User: The target is a DUF2283 domain-containing protein from Nocardioidaceae: MTYDSEANAAYVYLIDSIAPGQVASTQVADIPLDMASINVDFDADDRVLGIEILGVDRILRAETVDAAQDITGHD

The starting antibody Fv is: VH: EVQLVESGGGLVQPGGSLRLSCAASGYNFRDLVINWVRQAPGKGLEWVGWIDAGDGEKTYAADFKRRFTFSLDTSKSTAYLQMNSLRAEDTAVYYCAKFFTRPSGKESPRPVWGQGTLVTVSS VL: DIQMTQSPSSLSASVGDRVTITCSASQDIRKELNWYQQKPGKAPKVLIYFGKILLSGVPSRFSGSGSGTDFTLTISSLQPEDFATYYCQQDYSPPYTFGQGTKVEIK

Computed backbone of the complex, before any changes:
């Protein structure tokens, strides 16, 4: 899992890497989250590529964030 | 970190031309999508268009595509906005910007705006 | 093109007031809505993306809500540094249009 503190966001990769254009669709979880969102990325064959977690400070435990790869400012 | 600096603004007569520059530093230029946004004095923000510095793909807002052209000089890490047939209503501060993108993209999510450059079109 | 309509165009408020600004899109933009703050002589600064997600360093008194066509920015207790012009912007489909802005002034 990667974490970007500036964007307040994390990403859980279910494959080793995601190539440009590989994400064909993104589905937002139908859950009433306050200032947070959980989104799922799919390829063109409707296979899950990863999970995008927005509003990390609202919905992830600090221990979970500490275990993530911090990519803040990584360009 | 990415920094964007606009230049080339100034006073120009109606019907004239002007080229604005957007110099990028502190980032891999080919990974940037450069947006141009203008703001007339006392008015709101207006999106002009964008150019992808990686492949040169570009999109213009409809009102500008006949008179404005984007280009790149990758050796100078610079994007250009060529403005032709200028009118009084083109008077504005022109910004170049990297917009926020969500982290699942290829680009850094951090937004960056230049300081703006003033273009004044008057006779 | 997707039109973005903000309301109100301006408001006067006191420090400590709750301020609400609305933004309506002419068509469904899902959650692809950003909120910007701009102070005189400065470039705009993004506060909120994806309708409701605060960027780091943005005070928790700012909040965003909405999806589809109707979005709201709320400042729960206005501070002196919050007097500025606020813009919504959709990033769902080019052209990436802005609302006309809402000027928040001290009463």
């Amino acid at each position: 899992m990667t974490y970007d503190s500036e964007a307040n966001a994390a990403y859980v990769y279910l494959i080793d890497s995601i190539a440009p254009g590989q994400v064909a669709s993104t589905q937002v979880a139908d859950i009433p989250l306050d200032m947070a969102s959980i989104n799922v990325d799919f390829d063109a064959d409707d296979r899950v590529l990863g999970i995008e977690i927005l509003g990390v400070d609202r919905i992830l435990r600090a221990e979970t964030v500490d275990a993530a790869q911090d990519i803040t400012g990584h360009d | 970190e990415v920094q964007l600096v606009e230049s080339g603004g100034g006073l120009v007569q109606p019907g004239g031309s002007l080229r604005l520059s957007c110099a990028a530093s502190g980032y891999n230029f080919r990974d940037l999508v450069i947006n141009w946004v203008r703001q007339a004095p006392g008015k709101g923000l207006e999106w002009v268009g964008w150019i992808d510095a990686g492949d040169g793909e570009k999109t213009y807002a409809a009102d500008f595509k006949r008179r404005f052209t984007f280009s790149l000089d990758t050796s100078k890490s610079t994007a250009y906005l060529q403005m032709n047939s200028l009118r009084a209503e083109d008077t504005a501060v022109y910004y170049c910007a990297k917009f926020f993108t969500r982290p699942s993209g290829k680009e850094s999510p951090r937004p960056v705006w230049g300081q703006g450059t003033l273009v004044t079109v008057s006779s | 093109d997707i039109q973005m309509t903000q309301s109100p165009s301006s408001l006067s408020a006191s420090v400590g007031d709750r301020v609400t600004i609305t933004c309506s899109a002419s068509q469904d933009i899902r959650k692809e809505l950003n909120w910007y703050q701009q102070k005189p002589g400065k470039a705009p600064k993004v506060l909120i993306y994806f309708g409701k997600i605060l960027l780091s360093g943005v005070p928790s008194r700012f909040s965003g809500s909405g999806s589809g066509t109707d979005f709201t920015l709320t400042i729960s207790s206005l501070q002196p540094e919050d007097f500025a012009t606020y813009y919504c912007q959709q990033d769902y489909s080019p052209p990436y249009t802005f609302g006309q802005g809402t000027k928040v002034e001290i009463k």

Where does it sit?

Model: Heavy CDR3 and light CDR2 meet the target's loop around Ala7 and strands bearing Tyr11, Val28 and Glu52. These structures and all outcomes are computed, not measured. Numbering is sequential along each chain; residues not marked heavy or light are the target's.

User: What about heavy K106G + heavy E107Q + light K31F? The lysines touch Pro20 and Val28 respectively; the glutamate has no steady partner.

Model: The modelled interface improves, making this the template. Heavy Gly106 hydrogen-bonds to Tyr13 through its backbone, heavy Gln107 grazes Ile71, and light Phe31 covers Val28. Loop flexibility and nonpolar packing may both contribute.

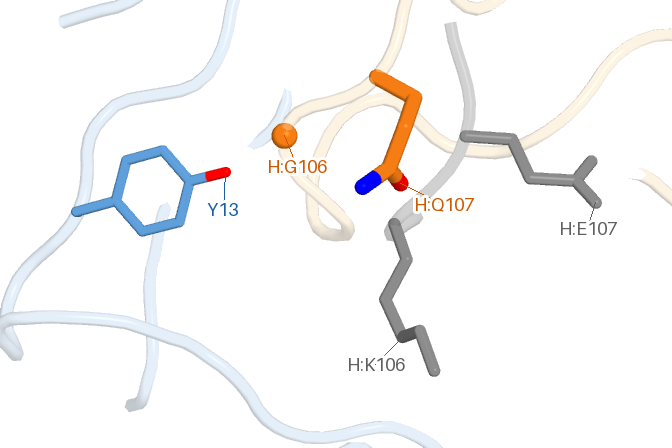
Heavy K106G + E107Q near Tyr13, with old side chains gray, new ones orange and target residues blue. Here and below, any dashes link polar atoms that lie close in one sampled model; some don't hold up in repeat predictions, and the text doesn't count them.

User: And heavy F99L + heavy F100R + light F31K? Only the light phenylalanine has a steady contact, Val28.

Model: This candidate ranks worse. Heavy Leu99 stays unengaged, light Lys31 only brushes Val28, and heavy Arg100 takes the Glu52 salt bridge from heavy Arg102. The arginines may compete for one carboxylate.

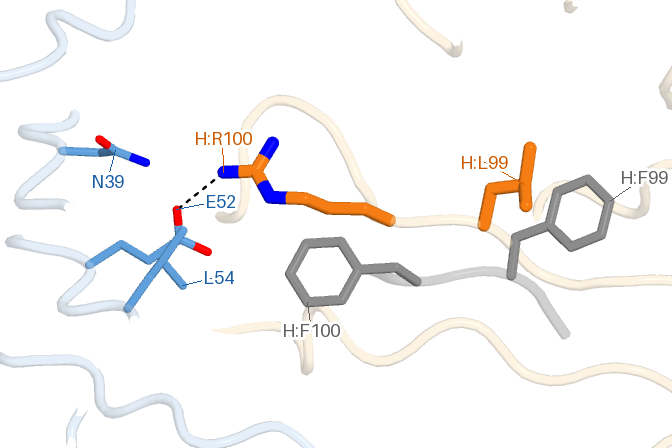
Heavy F99L + F100R with Asn39, Glu52 and Leu54.

User: Heavy Ser104 contacts Tyr11 and Tyr13; light Phe50 spans Val28, Ser37, Asn39 and Leu54. What does heavy S104F + light F50L do?

Model: The modelled interface deteriorates sharply. Heavy Phe104 reaches Ile18 and Val23 but loses the backbone bond to Tyr13, while light Leu50 merely grazes Leu54. Leucine probably cannot replace the ring's broad face.

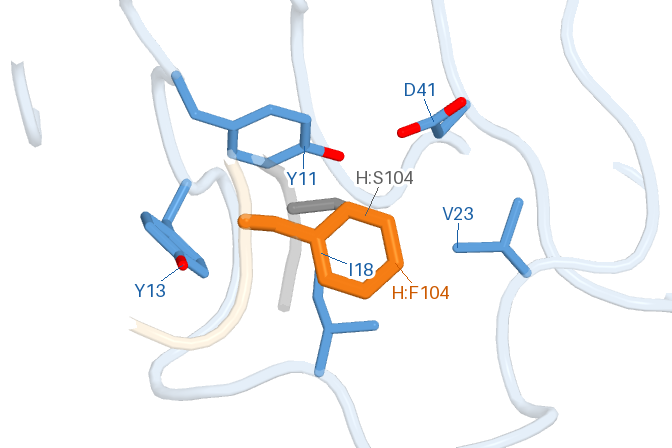
Heavy S104F among Tyr11, Tyr13, Ile18 and Val23.

User: How about heavy P103M + R110A? The proline contacts Tyr11, Tyr13 and Glu52; the arginine pairs with Glu6.

Model: The pair is predicted to be beneficial and joins the template. Heavy Met103 nestles against Tyr3, Asp4, Ala9, Ala10, Tyr11 and Ile71, while heavy Arg102 gains bonds to Thr26 and Asp41. Heavy Ala110 still touches Glu6, and the added packing plausibly outweighs the lost salt bridge.

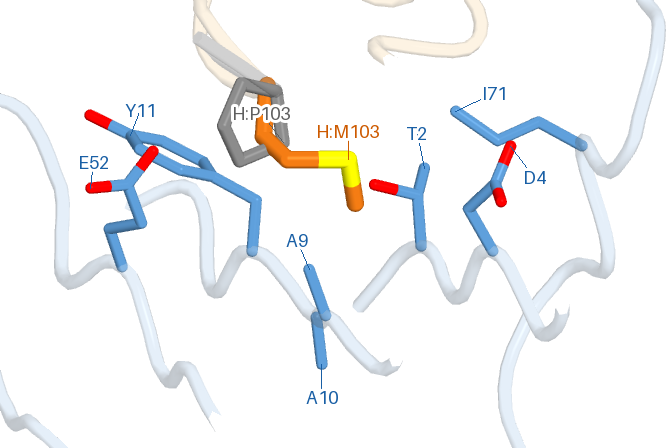
Heavy P103M beside Asp4, Ala9, Ala10 and Tyr11.

User: And heavy G106A + light S56V, where the backbones bond to Tyr13 and Glu6 respectively?

Model: It ranks worse. Heavy Ala106 skims Tyr13, and light Val56 rests on Ser5 and Asn8. Both hydrogen bonds vanish, perhaps because extra bulk displaces the backbones.

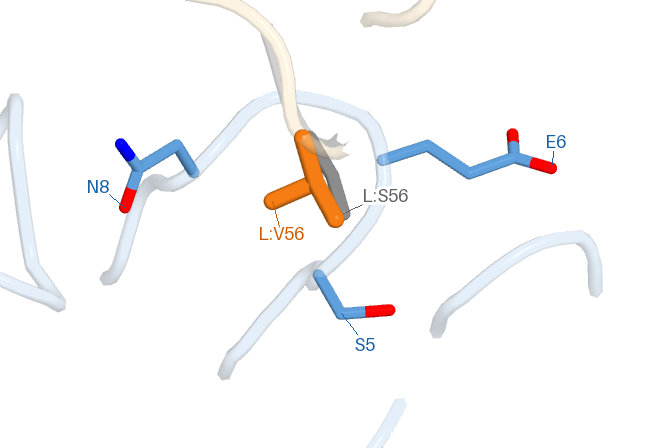
Light S56V with Ser5, Glu6 and Asn8.

User: What of heavy P109A + light E32Y? The proline lies on Asp4 and Ala7; the glutamate lacks a partner.

Model: These mutations are predicted to be neutral, so the template stands. Heavy Ala109 gains a backbone bond to Asp4, possibly offsetting lost proline packing. Light Tyr32 makes no lasting contact.

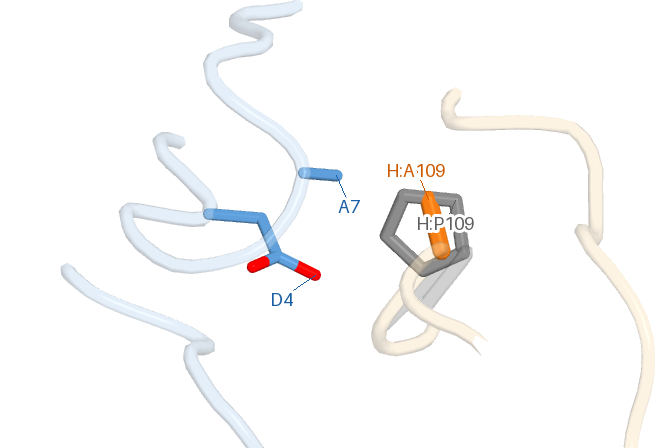
Heavy P109A beside Asp4 and Ala7.

User: Heavy Asn28 bonds to Asp75, heavy Gly105 grazes Tyr13, and light Ile53 covers Ala36, Leu54 and Gly55. How does heavy N28L + heavy G105S + light I53E fare?

Model: The modelled interface deteriorates. Heavy Leu28 trades the bond for packing, and heavy Ser105 changes little. Light Glu53 hydrogen-bonds to the Ala36 and Gly55 backbones, but light Leu54 loses its bond to Asn8. Placing charge on this nonpolar patch may be costly.

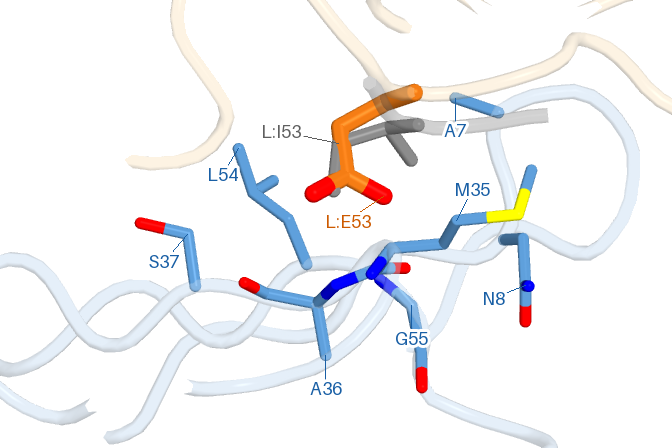
Light I53E near Ala36, Leu54 and Gly55.

User: And heavy P109A + light P94D? The heavy proline touches Asp4 and Ala7, the light one nothing steadily.

Model: It ranks about level with the template and is not kept. Heavy Ala109 again bonds to Asp4, while light Asp94 finds no partner.

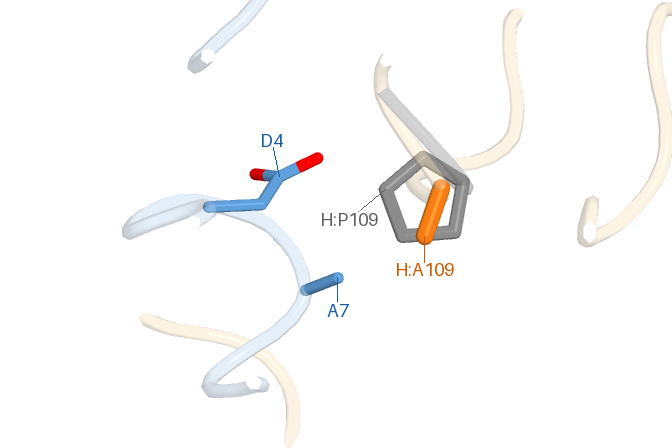
Heavy P109A with Asp4 and Ala7.

User: What about heavy M103P + A110L? The methionine lies against Tyr3, Asp4 and Ala9 through Tyr11, the alanine against Glu6.

Model: This is predicted to be strongly deleterious. Heavy Pro103 touches just Tyr11 and Glu52, and the bond to Tyr13 goes. Heavy Leu110 adds Ala7, apparently too little to compensate.

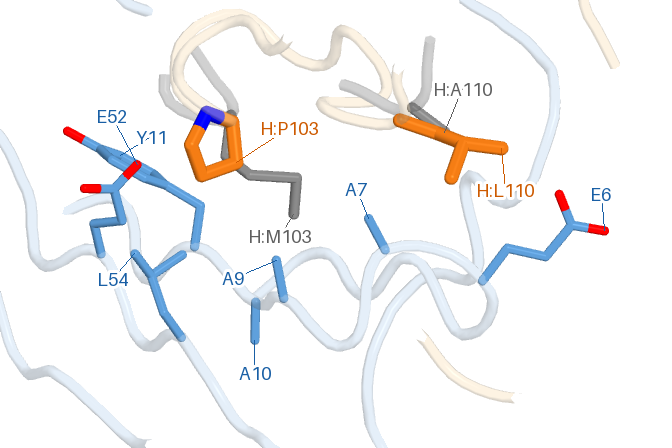
Heavy M103P + A110L with Glu6, Ala7, Tyr11 and Glu52.

User: And heavy P109W + light R30V? The proline covers Asp4 and Ala7; the arginine bonds to Thr26's backbone.

Model: The candidate ranks worse. Heavy Trp109 bonds to Asp4 and reaches Ala7, Ala9, Glu52 and Leu54, while light Val30 releases Thr26. Either crowding or that lost bond could be responsible.

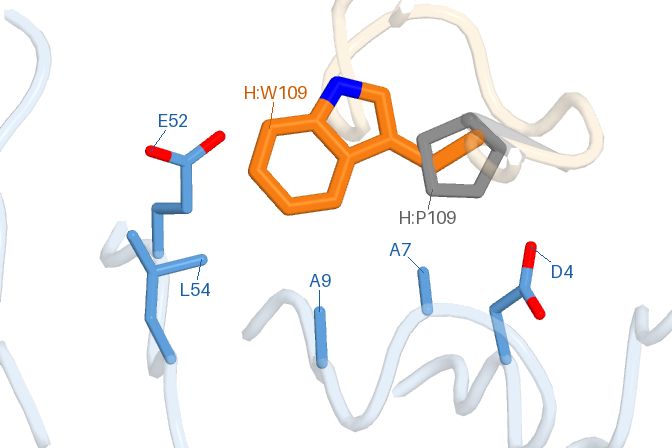
Heavy P109W among Asp4, Ala7, Ala9, Glu52 and Leu54.

User: How about heavy F100V + P109A? The phenylalanine has no steady contact; the proline touches Asp4 and Ala7.

Model: The modelled interface improves, and both enter the template. Heavy Ala109 bonds to Asp4, heavy Met103 adds Glu52, and heavy Ala110 and light Leu55 meet Ala7. Earlier pairings with heavy P109A are neutral, hinting that heavy Val100 helps the loop settle, though it has no contacts that explain this.

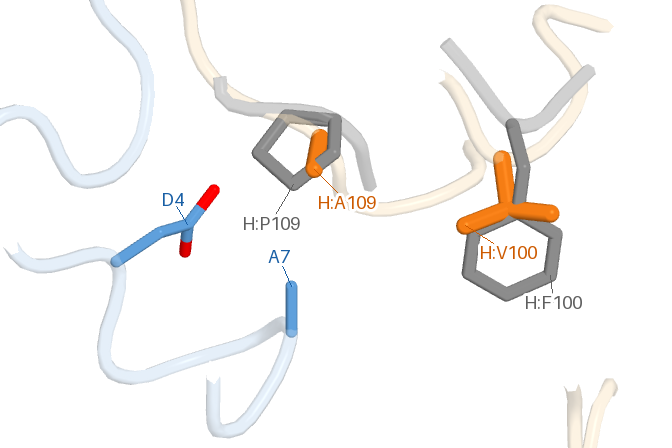
Heavy F100V + P109A with Asp4 and Ala7.

User: What does heavy M103P + heavy G105H + light F31K do? The methionine packs around Ala9, the glycine brushes Tyr13, and the phenylalanine covers Val28.

Model: It ranks far worse. Heavy His105 engages Tyr13 and Ile18, and light Lys31 retains Val28, but heavy Pro103 keeps only Ala9 and Glu52. Heavy Arg102 also loses Thr26 and Asp41, suggesting that methionine helps position its neighbour.

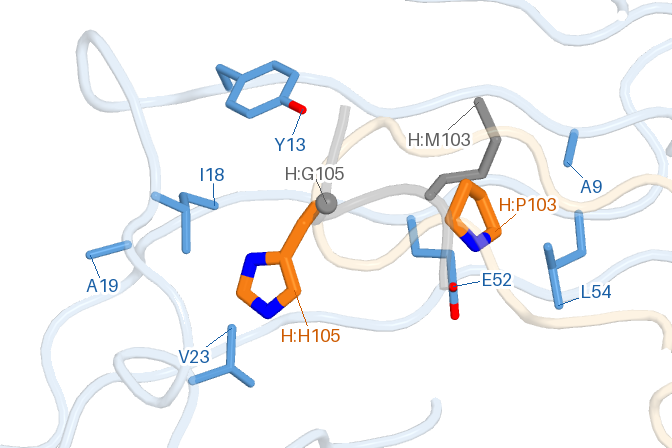
Heavy M103P + G105H near Ala9, Tyr13, Ile18 and Glu52.

User: And heavy Y27W + R102L + M103N? The tyrosine touches His74 and Asp75, the arginine Thr26, Asp41 and Glu52, and the methionine the Ala9 patch.

Model: The modelled interface deteriorates greatly. All three replacements make only glancing contact, and the loop's backbone bonds to Tyr13 disappear. Leucine cannot form salt bridges, and asparagine is probably too short and polar for the patch.

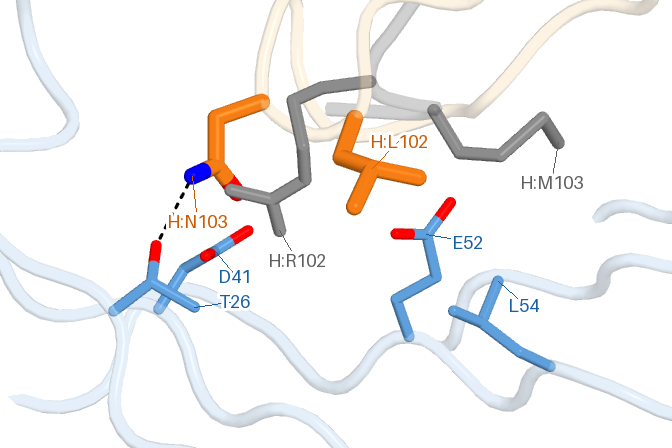
Heavy R102L + M103N with Thr26, Asp41, Glu52 and Leu54.

User: What of heavy G26D + heavy R102K + light I53L? The glycine grazes Gly73, the arginine holds Thr26, Asp41 and Glu52, and the isoleucine covers Ala36, Leu54 and Gly55.

Model: Together they are predicted to be highly deleterious. Heavy Lys102 keeps both salt bridges but loses Thr26, light Leu53 loses Gly55, and heavy Asp26 has no partner. Side-chain shape may matter beyond charge or hydrophobicity, though no mutation is isolated.

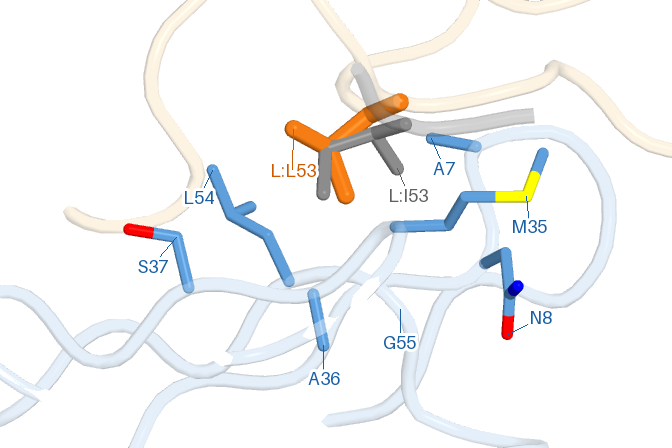
Light I53L beside Ala36, Leu54 and Gly55.

User: Heavy Gly26 skims Gly73, light Leu54 contacts Asn8 and Met35, and light Leu55 touches Ala7. How does heavy G26T + light L54I + light L55H fare?

Model: It ranks much worse. Light Ile54 preserves its contacts, but light His55 shifts to Glu6 and heavy Thr26 disengages. Reduced packing on Ala7 or lost glycine flexibility could explain it.

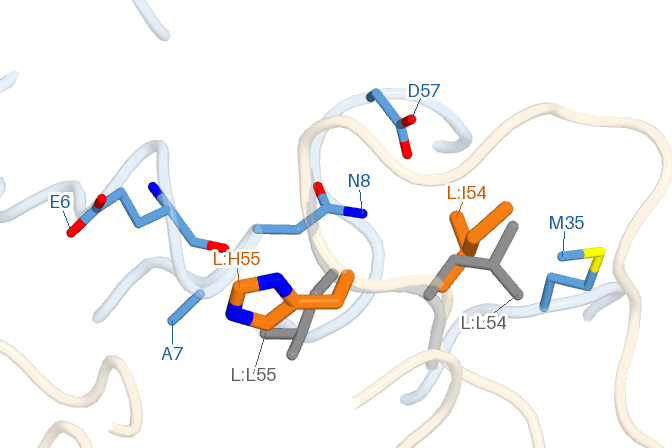
Light L54I + L55H with Glu6, Ala7, Asn8 and Met35.

User: And heavy M103S + light F31Y, replacing the residues on the Ala9 patch and Val28?

Model: The pair is predicted to be deleterious. Light Tyr31 keeps Val28, but heavy Ser103 detaches and the loop's Tyr13 bonds go. Heavy Gln107 instead reaches Thr2, Ala9 and Tyr11, suggesting the loop rearranges without its methionine anchor.

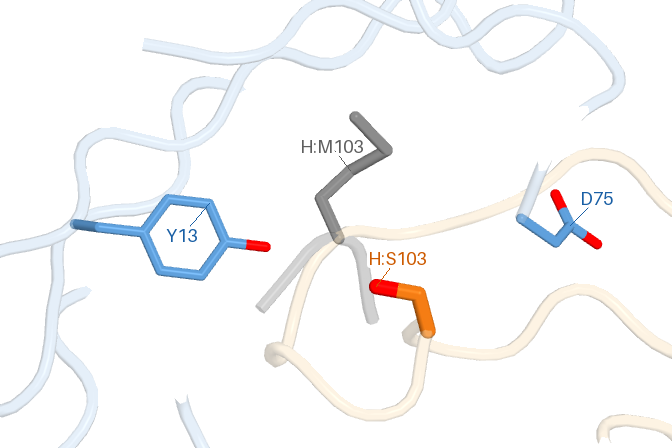
Heavy M103S with Tyr13 and Asp75.

User: What about heavy S108R + light F31D? The serine hydrogen-bonds to Asp4, Gly73 and His74; the phenylalanine rests on Val28.

Model: The modelled interface deteriorates. Both replacements only brush those partners, and heavy Arg102 loses Thr26 and Asp41. Arginine is probably too large for the serine's niche, and aspartate poorly matched to valine.

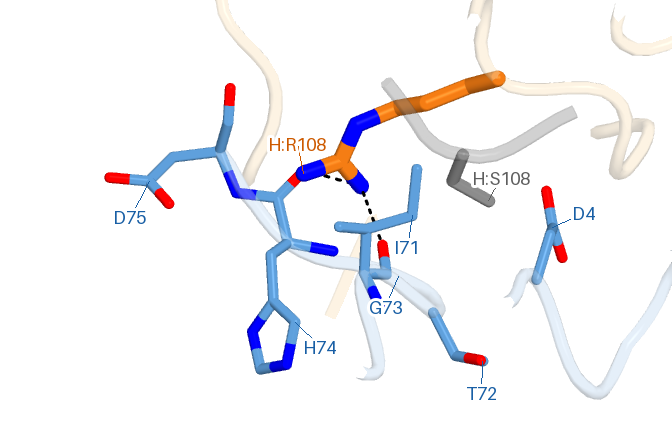
Heavy S108R near Asp4, Gly73 and His74.

User: Which design ranks best overall?

Model: The template carrying heavy F100V + P103M + K106G + E107Q + P109A + R110A and light K31F ranks far better than the start, with a confidently predicted interface: VH: EVQLVESGGGLVQPGGSLRLSCAASGYNFRDLVINWVRQAPGKGLEWVGWIDAGDGEKTYAADFKRRFTFSLDTSKSTAYLQMNSLRAEDTAVYYCAKFVTRMSGGQSAAPVWGQGTLVTVSS VL: DIQMTQSPSSLSASVGDRVTITCSASQDIRFELNWYQQKPGKAPKVLIYFGKILLSGVPSRFSGSGSGTDFTLTISSLQPEDFATYYCQQDYSPPYTFGQGTKVEIK

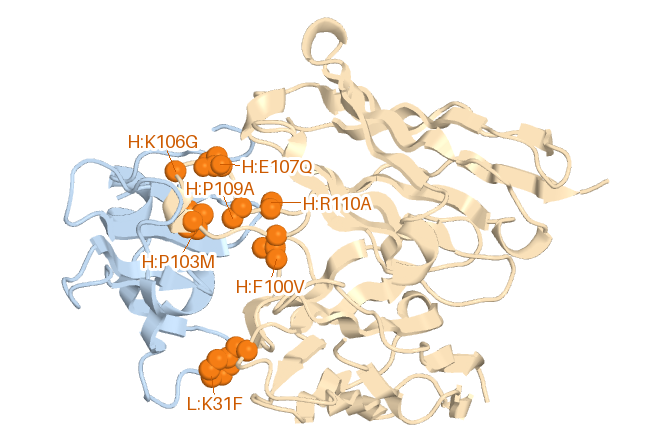
The final complex, target pale blue and binder pale orange, with side chains that differ from the start as orange spheres.

User: What does this target want from a binder?

Model: The predictions favor a long, flexible hydrophobe, heavy Met103, on the patch around Ala9; every candidate replacing it ranks worse. Beside it they favor heavy Arg102, whose branched, charged tip can engage Thr26, Asp41 and Glu52. Small residues at heavy 104, 106, 108 and 109 appear to suit close hydrogen bonding to Tyr13 and Asp4.

On the light chain, they favor aromatic rings at 31 and 50 over Val28, and aliphatic side chains at 53 and 55 against the target's Leu54 and Ala7. They disfavor charge on those nonpolar surfaces, a second arginine competing for Glu52, and bulk at the small loop positions. Because the mutations come in groups, each single-position preference remains an inference.